# Antibody Fv changes against a response regulatory domain

The target is a response regulatory domain-containing protein, and the sequence here may be just one domain of it. The site spans strands, a helix and nearby loops, where hydrophobic side chains lie among charged ones.

Target sequence: MPNKSLRILIADSDNDQALKIERALNQAGYFRVAPLRGNDALKGLRDAKAGVFDLLLISQKMAGGAGVDPAHYHRENAQFCHIRIYQDADALIAHLVAIMKNIDPPERI

Starting Fv: VH: QVQLVQSGAEVKKPGSSVKVSCKASGYSFIFYGISWVRQAPGQGLEWIGGIEPVFNEVNYNAKFQGRVTITVDKSTTTAYMELSSLRSEDTAVYFCARYALDPDSRQMDVWGQGTTVTVSS VL: DIQMTQSPSSLSASVGDRVTITCKASQSISSYLAWYQQKPGKAPKFLIYAASSRASGVPDRFSGSGSGTDFTLTISSLQPEDFATYFCQQYREISSTFGQGTKLEIK

Computed backbone of the complex, before any changes:
Amino acid sequence: MPNKSLRILIADSDNDQALKIERALNQAGYFRVAPLRGNDALKGLRDAKAGVFDLLLISQKMAGGAGVDPAHYHRENAQFCHIRIYQDADALIAHLVAIMKNIDPPERI
Amino acid sequence: QVQLVQSGAEVKKPGSSVKVSCKASGYSFIFYGISWVRQAPGQGLEWIGGIEPVFNEVNYNAKFQGRVTITVDKSTTTAYMELSSLRSEDTAVYFCARYALDPDSRQMDVWGQGTTVTVSS
Amino acid sequence: DIQMTQSPSSLSASVGDRVTITCKASQSISSYLAWYQQKPGKAPKFLIYAASSRASGVPDRFSGSGSGTDFTLTISSLQPEDFATYFCQQYREISSTFGQGTKLEIK
């Protein structure tokens, strides 16, 4: 089983998108979720230290728009072990099970 | 400047409740935890519990579980500790203190000024 | 719960002296130990974390050492402002506990 203890930050300027993603994560058993928007998300990205969040889920708009390079973005935000940039919540949610299985694989025992 | 400012002193009768506030300023409130610690007259420090506002997660010292409630109001950057069924042994100075959310760095780096709670007949 | 035992309970020393305060844990806490200074009527002041790392602004005369169950706070050359009570704290577990304190009196 996944350990379900992952600390997850959602950064999205659209509060409805962030809440939709949070609900999908809760349905998958992840409750350590901080859905932040607008200036709160920008402050969170600046103030998050290594060891506070395991996963950043960030909208493409907030990450820098359509031209953002995911590898470069991750290098600039190394305080997060995992980053996923998405265009919209529905697209992210459609692949959420696969994403979380990859990030939070079942314990081997 | 990082600061925790607590509510004023309280005088209470046995059996009643007290709610102490801790107003945080000068830092990103939700990205640090708040612990509550008390000190009876002439005694050492005793951890009551703590809250991590970003996840609204609360942990209590088992000694106080059932009598204590710790909450936050993110919009006012204020933490609260409510202790019920007060007895004379609850007479103490109550401190709030912030701690980093990294499990390896949970030391209490900034403290409030303390709130004296006196429980007497 | 992890119990923290400090010794001595109180201590008198002169300015310039080297002072050692010890803290023992009832079980291993690795290096998850902090030290605090508290003056009468004041909140505790953060001194040491991770057993040996000084907090910002803490003078070099304060040092910490130890791992596992046995920990030491050393003040290498006492100053008049060092008169205070000192507490250790384990943060290995979420249910944190403190030592009972060591009162340092300066002659």
């Amino acid at each position: 089983m996944p350990n379900k203890s992952l600390r997850i930050l959602i950064a999205d300027s659209d509060n409805d998108q962030a809440l939709k993603i949070e609900r999908a994560l809760n349905q998958a058993g992840y409750f350590r979720v901080a859905p932040l928007r607008g200036n709160d998300a920008l402050k969170g990205l600046r103030d998050a230290k290594a060891g506070v969040f395991d996963l950043l889920l960030i909208s493409q708009k907030m990450a820098g728009g359509a031209g953002v390079d995911p590898a470069h973005y991750h290098r600039e935000n190394a305080q997060f072990c995992h980053i996923r940039i998405y265009q919209d919540a529905d697209a992210l949610i459609a692949h959420l099970v696969a994403i979380m299985k990859n990030i939070d694989p079942p314990e081997r025992i | 400047q990082v600061q925790l400012v607590q509510s004023g002193a309280e005088v209470k009768k046995p059996g009643s409740s007290v709610k102490v506030s801790c107003k945080a300023s000068g830092y990103s409130f939700i990205f640090y935890g708040i612990s509550w610690v008390r000190q009876a007259p002439g005694q050492g420090l005793e951890w009551i519990g703590g809250i991590e506002p970003v996840f609204n997660e609360v942990n209590y010292n088992a000694k106080f579980q059932g009598r204590v409630t710790i909450t936050v109001d993110k919009s006012t950057t204020t933490a609260y500790m409510e202790l019920s069924s007060l007895r004379s042994e609850d007479t103490a100075v109550y401190f709030c203190a912030r701690y980093a959310l990294d499990p390896d760095s949970r030391q209490m780096d900034v403290w409030g000024q303390g709130t004296t709670v006196t429980v007497s007949s | 719960d992890i119990q923290m035992t400090q010794s001595p309970s109180s201590l008198s020393a002169s300015v310039g002296d080297r002072v050692t305060i010890t803290c023992k844990a009832s079980q291993s806490i690795s290096s998850y130990l902090a030290w605090y200074q508290q003056k009468p009527g004041k909140a505790p002041k953060f001194l040491i974390y991770a057993a040996s790392s000084r907090a910002s602004g803490v003078p070099d005369r304060f040092s910490g050492s130890g791992s596992g169950t046995d920990f030491t706070l050393t003040i290498s050359s006492l100053q008049p402002e060092d008169f205070a009570t000192y507490f250790c704290q384990q943060y290995r577990e979420i249910s944190s506990t403190f030592g009972q304190g060591t009162k340092l009196e300066i002659k």

All structures and effects on binding described here are computed, and none is measured. Numbering is sequential along each chain, and binder residues are marked VH or VL.

At the start, VH Phe31 lies against target Leu36, Gly44 and Phe53, VH Phe55 covers a neighboring patch, and VH Glu57 pairs with target Arg32. Each trial is compared with the baseline, the best design up to that point.

## The VH loops and the hydrophobic face

Trial 1 makes VH V54I in CDR-H2, where valine rests on target Phe53. Predicted binding is improved, and the change enters the baseline. Isoleucine keeps that contact and also reaches target Leu9 and Ala34, so its extra carbon probably fills the hydrophobic surface more completely.

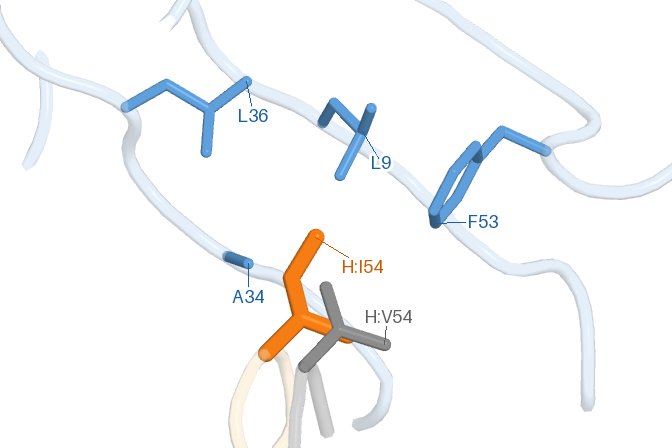
VH V54I, with the old side chain in gray, the new one in orange, and target Leu9, Ala34, Leu36 and Phe53 in blue. The close-ups each come from a single predicted structure, whose polar contacts are dashed; the description keeps to bonds found in a majority of the models.

Trial 2 is VH G33A+D102N. VH Gly33 in CDR-H1 has no persistent target contact, while VH Asp102 in CDR-H3 touches target Val52. The variant is a poorer predicted binder and is dropped. The alanine finds no partner, the asparagine hydrogen-bonds to the backbone of target Ala50, and VH Ser28 gains a hydrogen bond to target Asp47. Lost charge or crowding by the new methyl group may outweigh these bonds.

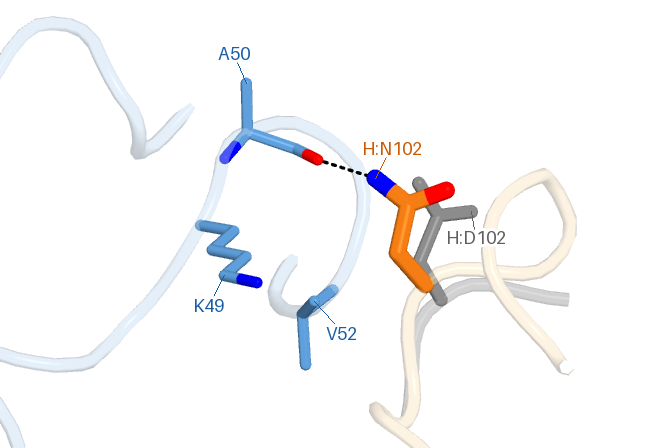
VH D102N beside target Lys49, Ala50 and Val52.

Trial 3 applies VH Y32R+V58A. The CDR-H1 tyrosine grazes target Asp47, and the CDR-H2 valine has no lasting contact. This design is expected to be a stronger binder and becomes the baseline. Neither new residue engages the target, but VH Glu52 gains a salt bridge to target Arg32, VH Leu101 meets target Ala48, and VH Pro103 meets target Arg7. VH Ile54 leaves target Phe53. The benefit looks indirect, and this trial cannot assign it to either change.

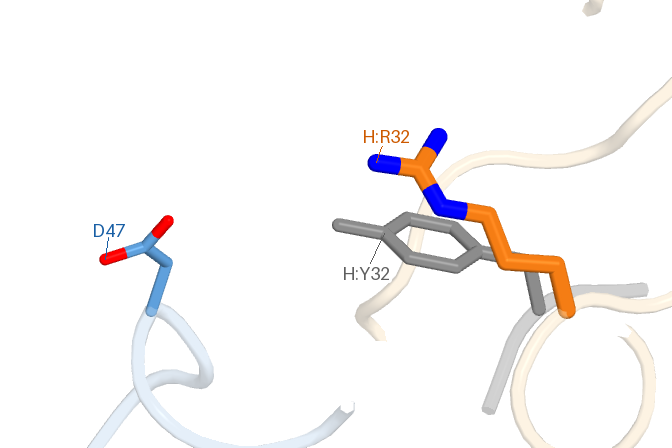
VH Y32R with target Asp47.

Trial 4 places VH Q107Y at a CDR-H3 position that does not engage the target. Predicted binding is essentially unchanged, so the baseline keeps glutamine. Tyrosine makes no stable contact either, which may explain the indifference.

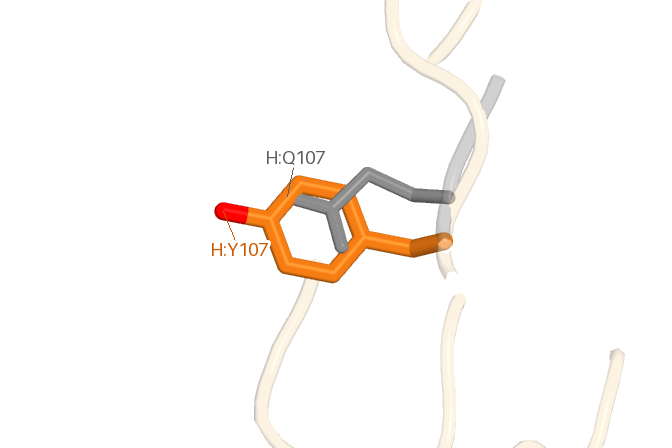
VH Q107Y, with no target residue near enough to draw.

Trial 5 combines VH F31T+D102W. The CDR-H1 phenylalanine contacts target Leu36, Ala41, Gly44, Leu45 and Phe53, and the aspartate now forms a salt bridge with target Lys49. The pair is predicted to be severely damaging and is discarded. Threonine keeps only the helix contacts, tryptophan lies against target Arg7, and the Fv shifts, breaking the bridges from VH Glu52 to target Arg7 and Arg32. Reduced hydrophobic coverage and lost charge pairing are both plausible causes.

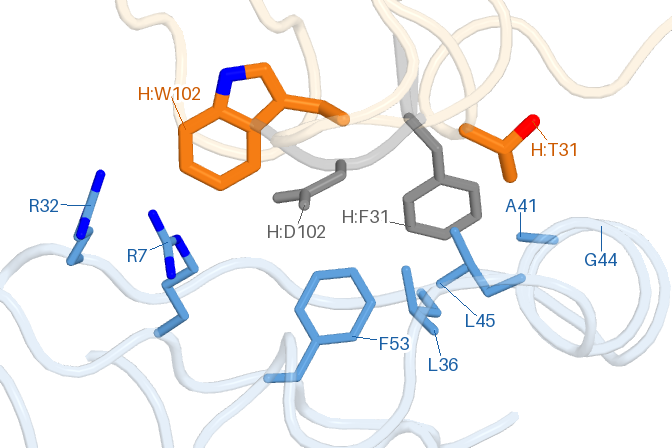
VH F31T+D102W among target Arg7, Arg32, Leu36, Ala41, Gly44, Leu45 and Phe53.

## The VL loops and the rim of the site

Trial 6 makes VL Y32N+Y91S in CDR-L1 and CDR-L3, where neither tyrosine holds a target contact. Predicted binding is reduced, and the baseline stands. The replacements also stay clear of the target, so contacts do not explain the loss.

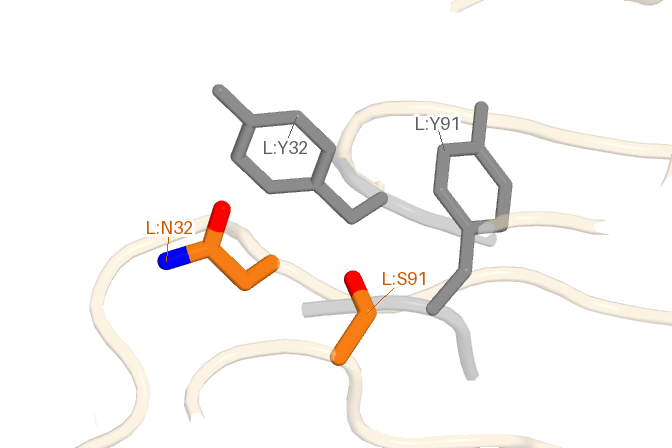
VL Y32N+Y91S, with no target residue in drawing range.

Trial 7 is VH S28Y+E57G. The CDR-H1 serine brushes target Gly44, and the CDR-H2 glutamate forms a salt bridge with target Arg32. The result is a much poorer predicted binder and is not kept. Tyrosine settles against target Gly44, but glycine offers target Arg32 nothing, and VH Asp102 loses its packing against target Lys49. The missing bridge is a likely cost, though the changes are not separated here.

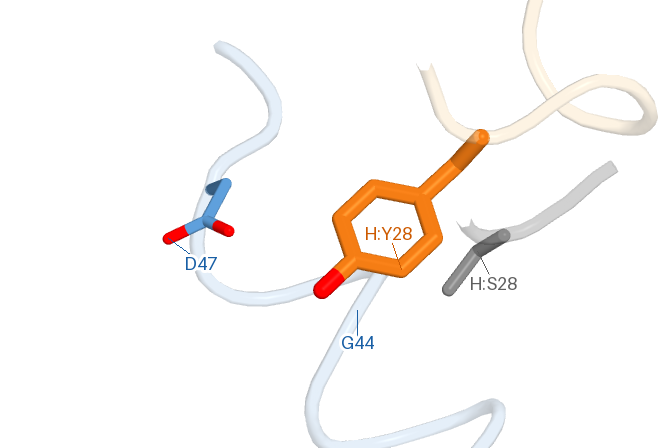
VH S28Y near target Gly44 and Asp47.

Trial 8, VH S28L+L101Y, replaces the same serine and the CDR-H3 leucine that sits on target Ala48. Predicted binding is sharply reduced, and both changes are dropped. VH Leu28 only skims target Asp40, Ala41 and Gly44, while VH Tyr101 has no stable partner. VH Phe31 loses target Gly44, and VH Asp102 loses its bridge to target Lys49. The larger ring may fit poorly and unsettle CDR-H3, but either change could contribute.

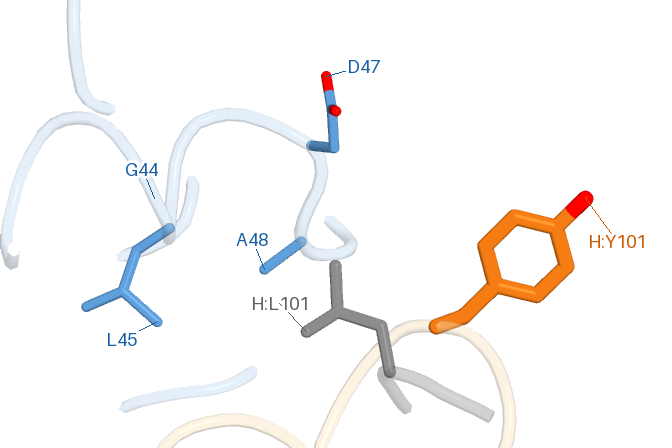
VH L101Y with target Gly44, Leu45, Asp47 and Ala48.

Trial 9 joins VH Q107Y + VL Y32N, at positions that both lack a lasting target contact. The combination is predicted to be advantageous and becomes the baseline. Neither new residue gains a contact that would explain this. Since VH Q107Y alone is neutral, the VL asparagine may help, by itself or with that tyrosine, and the loss in trial 6 may stem from VL Y91S.

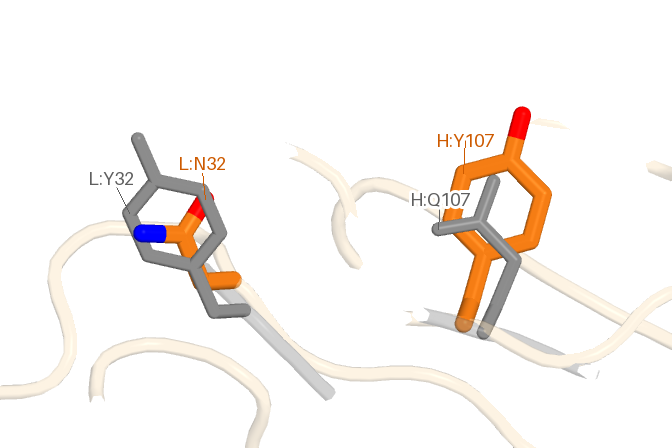
VH Q107Y + VL Y32N, with no target residue close enough to show.

## In and around the central VH contacts

Trial 10 makes VH R32Y, replacing an arginine with no persistent target contact. The variant is expected to be a far weaker binder, so arginine stays. Tyrosine also lacks a partner, and VH Glu52 loses its bridge to target Arg32. VH Leu101 and Asp102 stop packing against target Ala48 and Lys49, respectively. This single change suggests that VH Arg32 helps position the contacting loops.

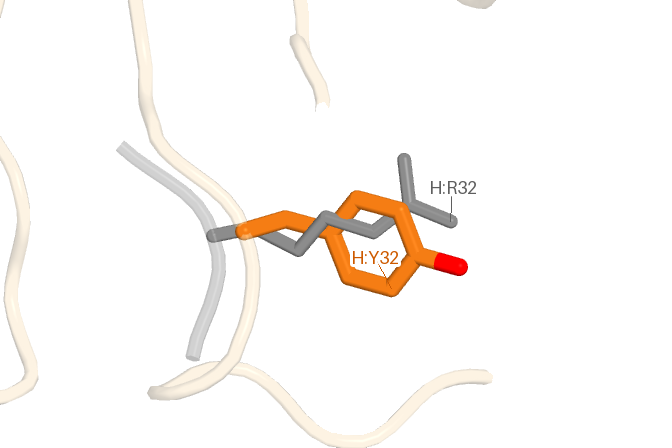
VH R32Y, with no target residue near enough to appear.

Trial 11 tests VH M108R in CDR-H3, where methionine does not engage the target. It is predicted to be highly damaging and is discarded. Arginine gains no contact, VH Glu52 loses its bridges to target Arg7 and Arg32, and VH Leu101 leaves target Ala48. A charge at the base of the loop may disturb packing within the Fv.

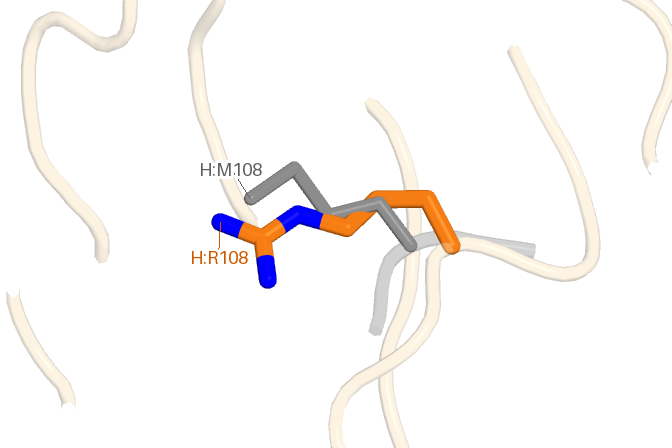
VH M108R, with the target out of drawing range.

Trial 12 applies VH R32Y+I54V. The arginine has no direct partner, and the isoleucine touches target Leu9 and Ala34. Predicted binding is greatly reduced, leaving the baseline in place. The complex cannot be modelled reliably, so the new contacts are unknown. VH R32Y is costly even alone, which leaves the share of the valine unclear.

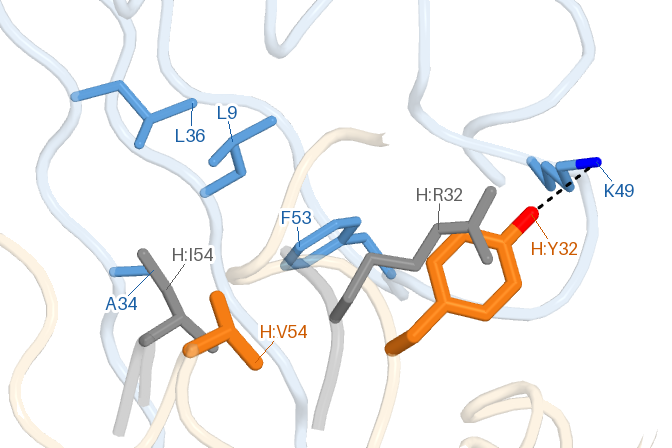
VH R32Y+I54V with target Leu9, Ala34, Leu36, Lys49 and Phe53.

Trial 13 makes VH F55R in CDR-H2, where the ring spans target Arg7, Arg32, Val33, Ala34 and Phe53. This is a far poorer predicted binder and is set aside. No dependable binding geometry emerges. The change probably sacrifices broad nonpolar packing while bringing positive charge close to the target arginines.

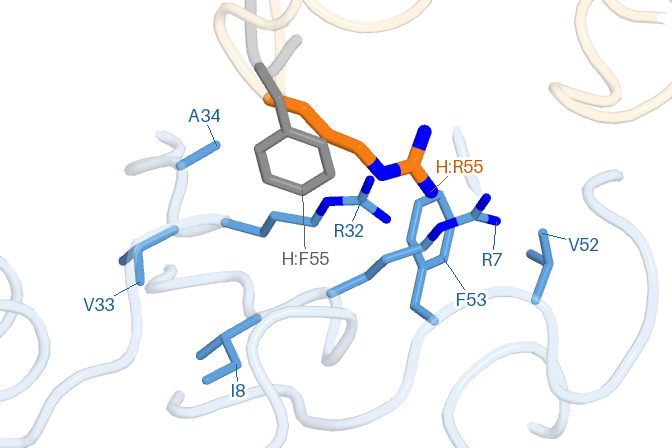
VH F55R among target Arg7, Ile8, Arg32, Val33, Ala34, Val52 and Phe53.

## The outer loop positions and the charged edge

Trial 14 is VH S28T+I30L in CDR-H1, where serine lightly touches target Gly44 and isoleucine grazes target Leu36. The design is expected to be a weaker binder and is not kept. Threonine brushes target Ala41 and Gly44, and leucine still grazes target Leu36. Such similar contacts leave the loss unexplained.

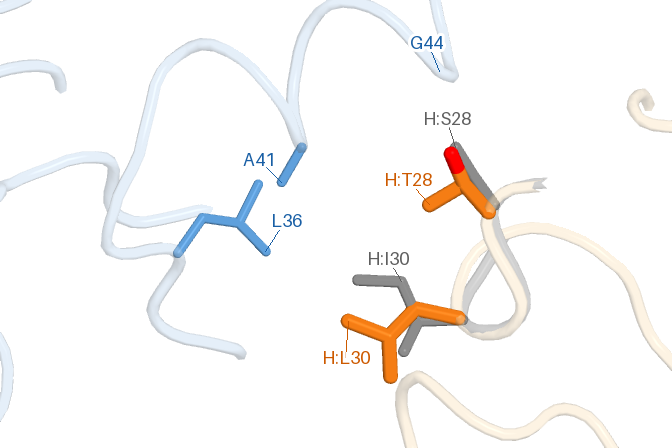
VH S28T+I30L beside target Leu36, Ala41 and Gly44.

Trial 15 makes VL S31G at a CDR-L1 serine without a target partner. The change is predicted to be tolerated, with no clear gain, and the baseline keeps serine. Glycine makes no contact either, suggesting that this side chain contributes little.

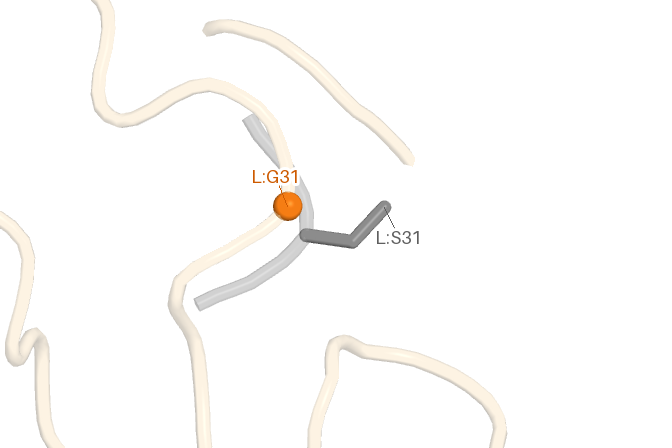
VL S31G, with no target residue close enough to draw.

Trial 16, VH E57Q, alters the glutamate that bridges to target Arg32. Predicted binding is strongly reduced, and glutamate stays. Glutamine still lies against that arginine and hydrogen-bonds to it, but cannot form a salt bridge. Because the two side chains are similar in size, charge is the likely requirement, in agreement with trial 7.

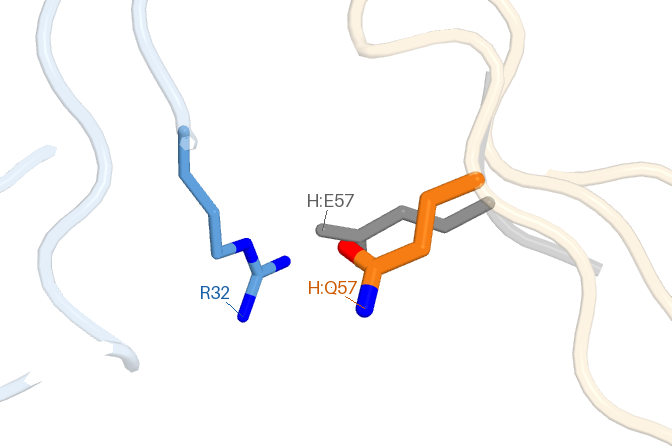
VH E57Q next to target Arg32.

Trial 17 places VH D104Y in CDR-H3, where aspartate just reaches target Lys49. It is predicted to be damaging and is dropped. Tyrosine skims target Arg7, and VH Glu52 loses its bridge to target Arg32. An acidic residue may suit this basic edge even without close contact.

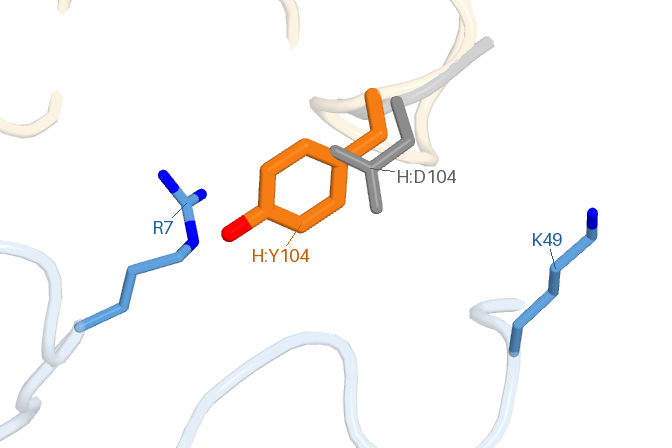
VH D104Y with target Arg7 and Lys49.

Trial 18 combines VH I30T+Y107E. The isoleucine brushes target Leu36, and the tyrosine has no stable contact. The variant is a poorer predicted binder, so the baseline holds. Neither replacement engages the target. Losing the light hydrophobic touch could matter, but the contacts cannot apportion the effect.

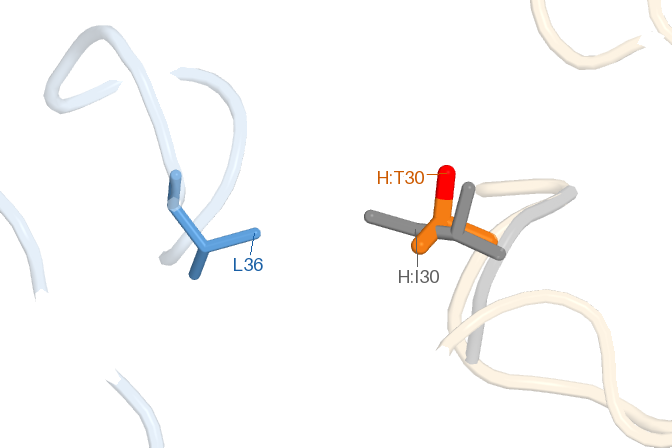
VH I30T near target Leu36.

## The whole interface

The best design is the baseline from trial 9, carrying VH Y32R+V54I+V58A+Q107Y and VL Y32N. It is a far better predicted binder than the starting Fv, and its interface is modelled with moderate confidence.

Final Fv: VH: QVQLVQSGAEVKKPGSSVKVSCKASGYSFIFRGISWVRQAPGQGLEWIGGIEPIFNEANYNAKFQGRVTITVDKSTTTAYMELSSLRSEDTAVYFCARYALDPDSRYMDVWGQGTTVTVSS VL: DIQMTQSPSSLSASVGDRVTITCKASQSISSNLAWYQQKPGKAPKFLIYAASSRASGVPDRFSGSGSGTDFTLTISSLQPEDFATYFCQQYREISSTFGQGTKLEIK

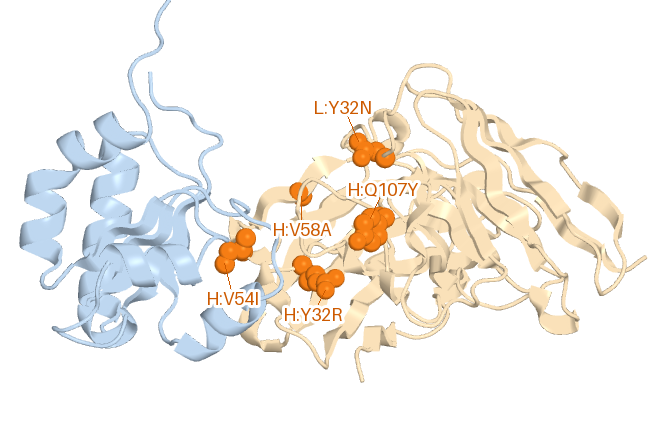
The final complex, with the target in pale blue, the binder in pale orange and side chains that differ from the start as orange spheres.

The predictions favor a hydrophobic center supplied by VH. Aromatic VH Phe31 covers the target helix along with target Leu9, Leu36 and Phe53, while VH Phe55 spans the patch around target Ala34. VH Ile54 suits target Leu9 and Ala34 better than valine does. Alongside, VH Leu101 meets target Ala48, and VH Pro103 meets target Arg7 and Val52.

Around that center, they favor acids facing the basic residues of the target: VH Glu52 with target Arg7 and Arg32, VH Glu57 with target Arg32, and VH Asp102 and, more loosely, VH Asp104 with target Lys49. They also favor residues without direct contacts, namely VH Arg32, VH Met108 and the pairing of VH Tyr107 with VL Asn32. By these predictions, a design should avoid neutralizing the acids, putting arginine at VH 55 or 108, or returning VH 32 to tyrosine. Shrinking VH Phe31, enlarging VH Ser28 and making VH 101 aromatic also look unfavorable, though each is seen only alongside another change.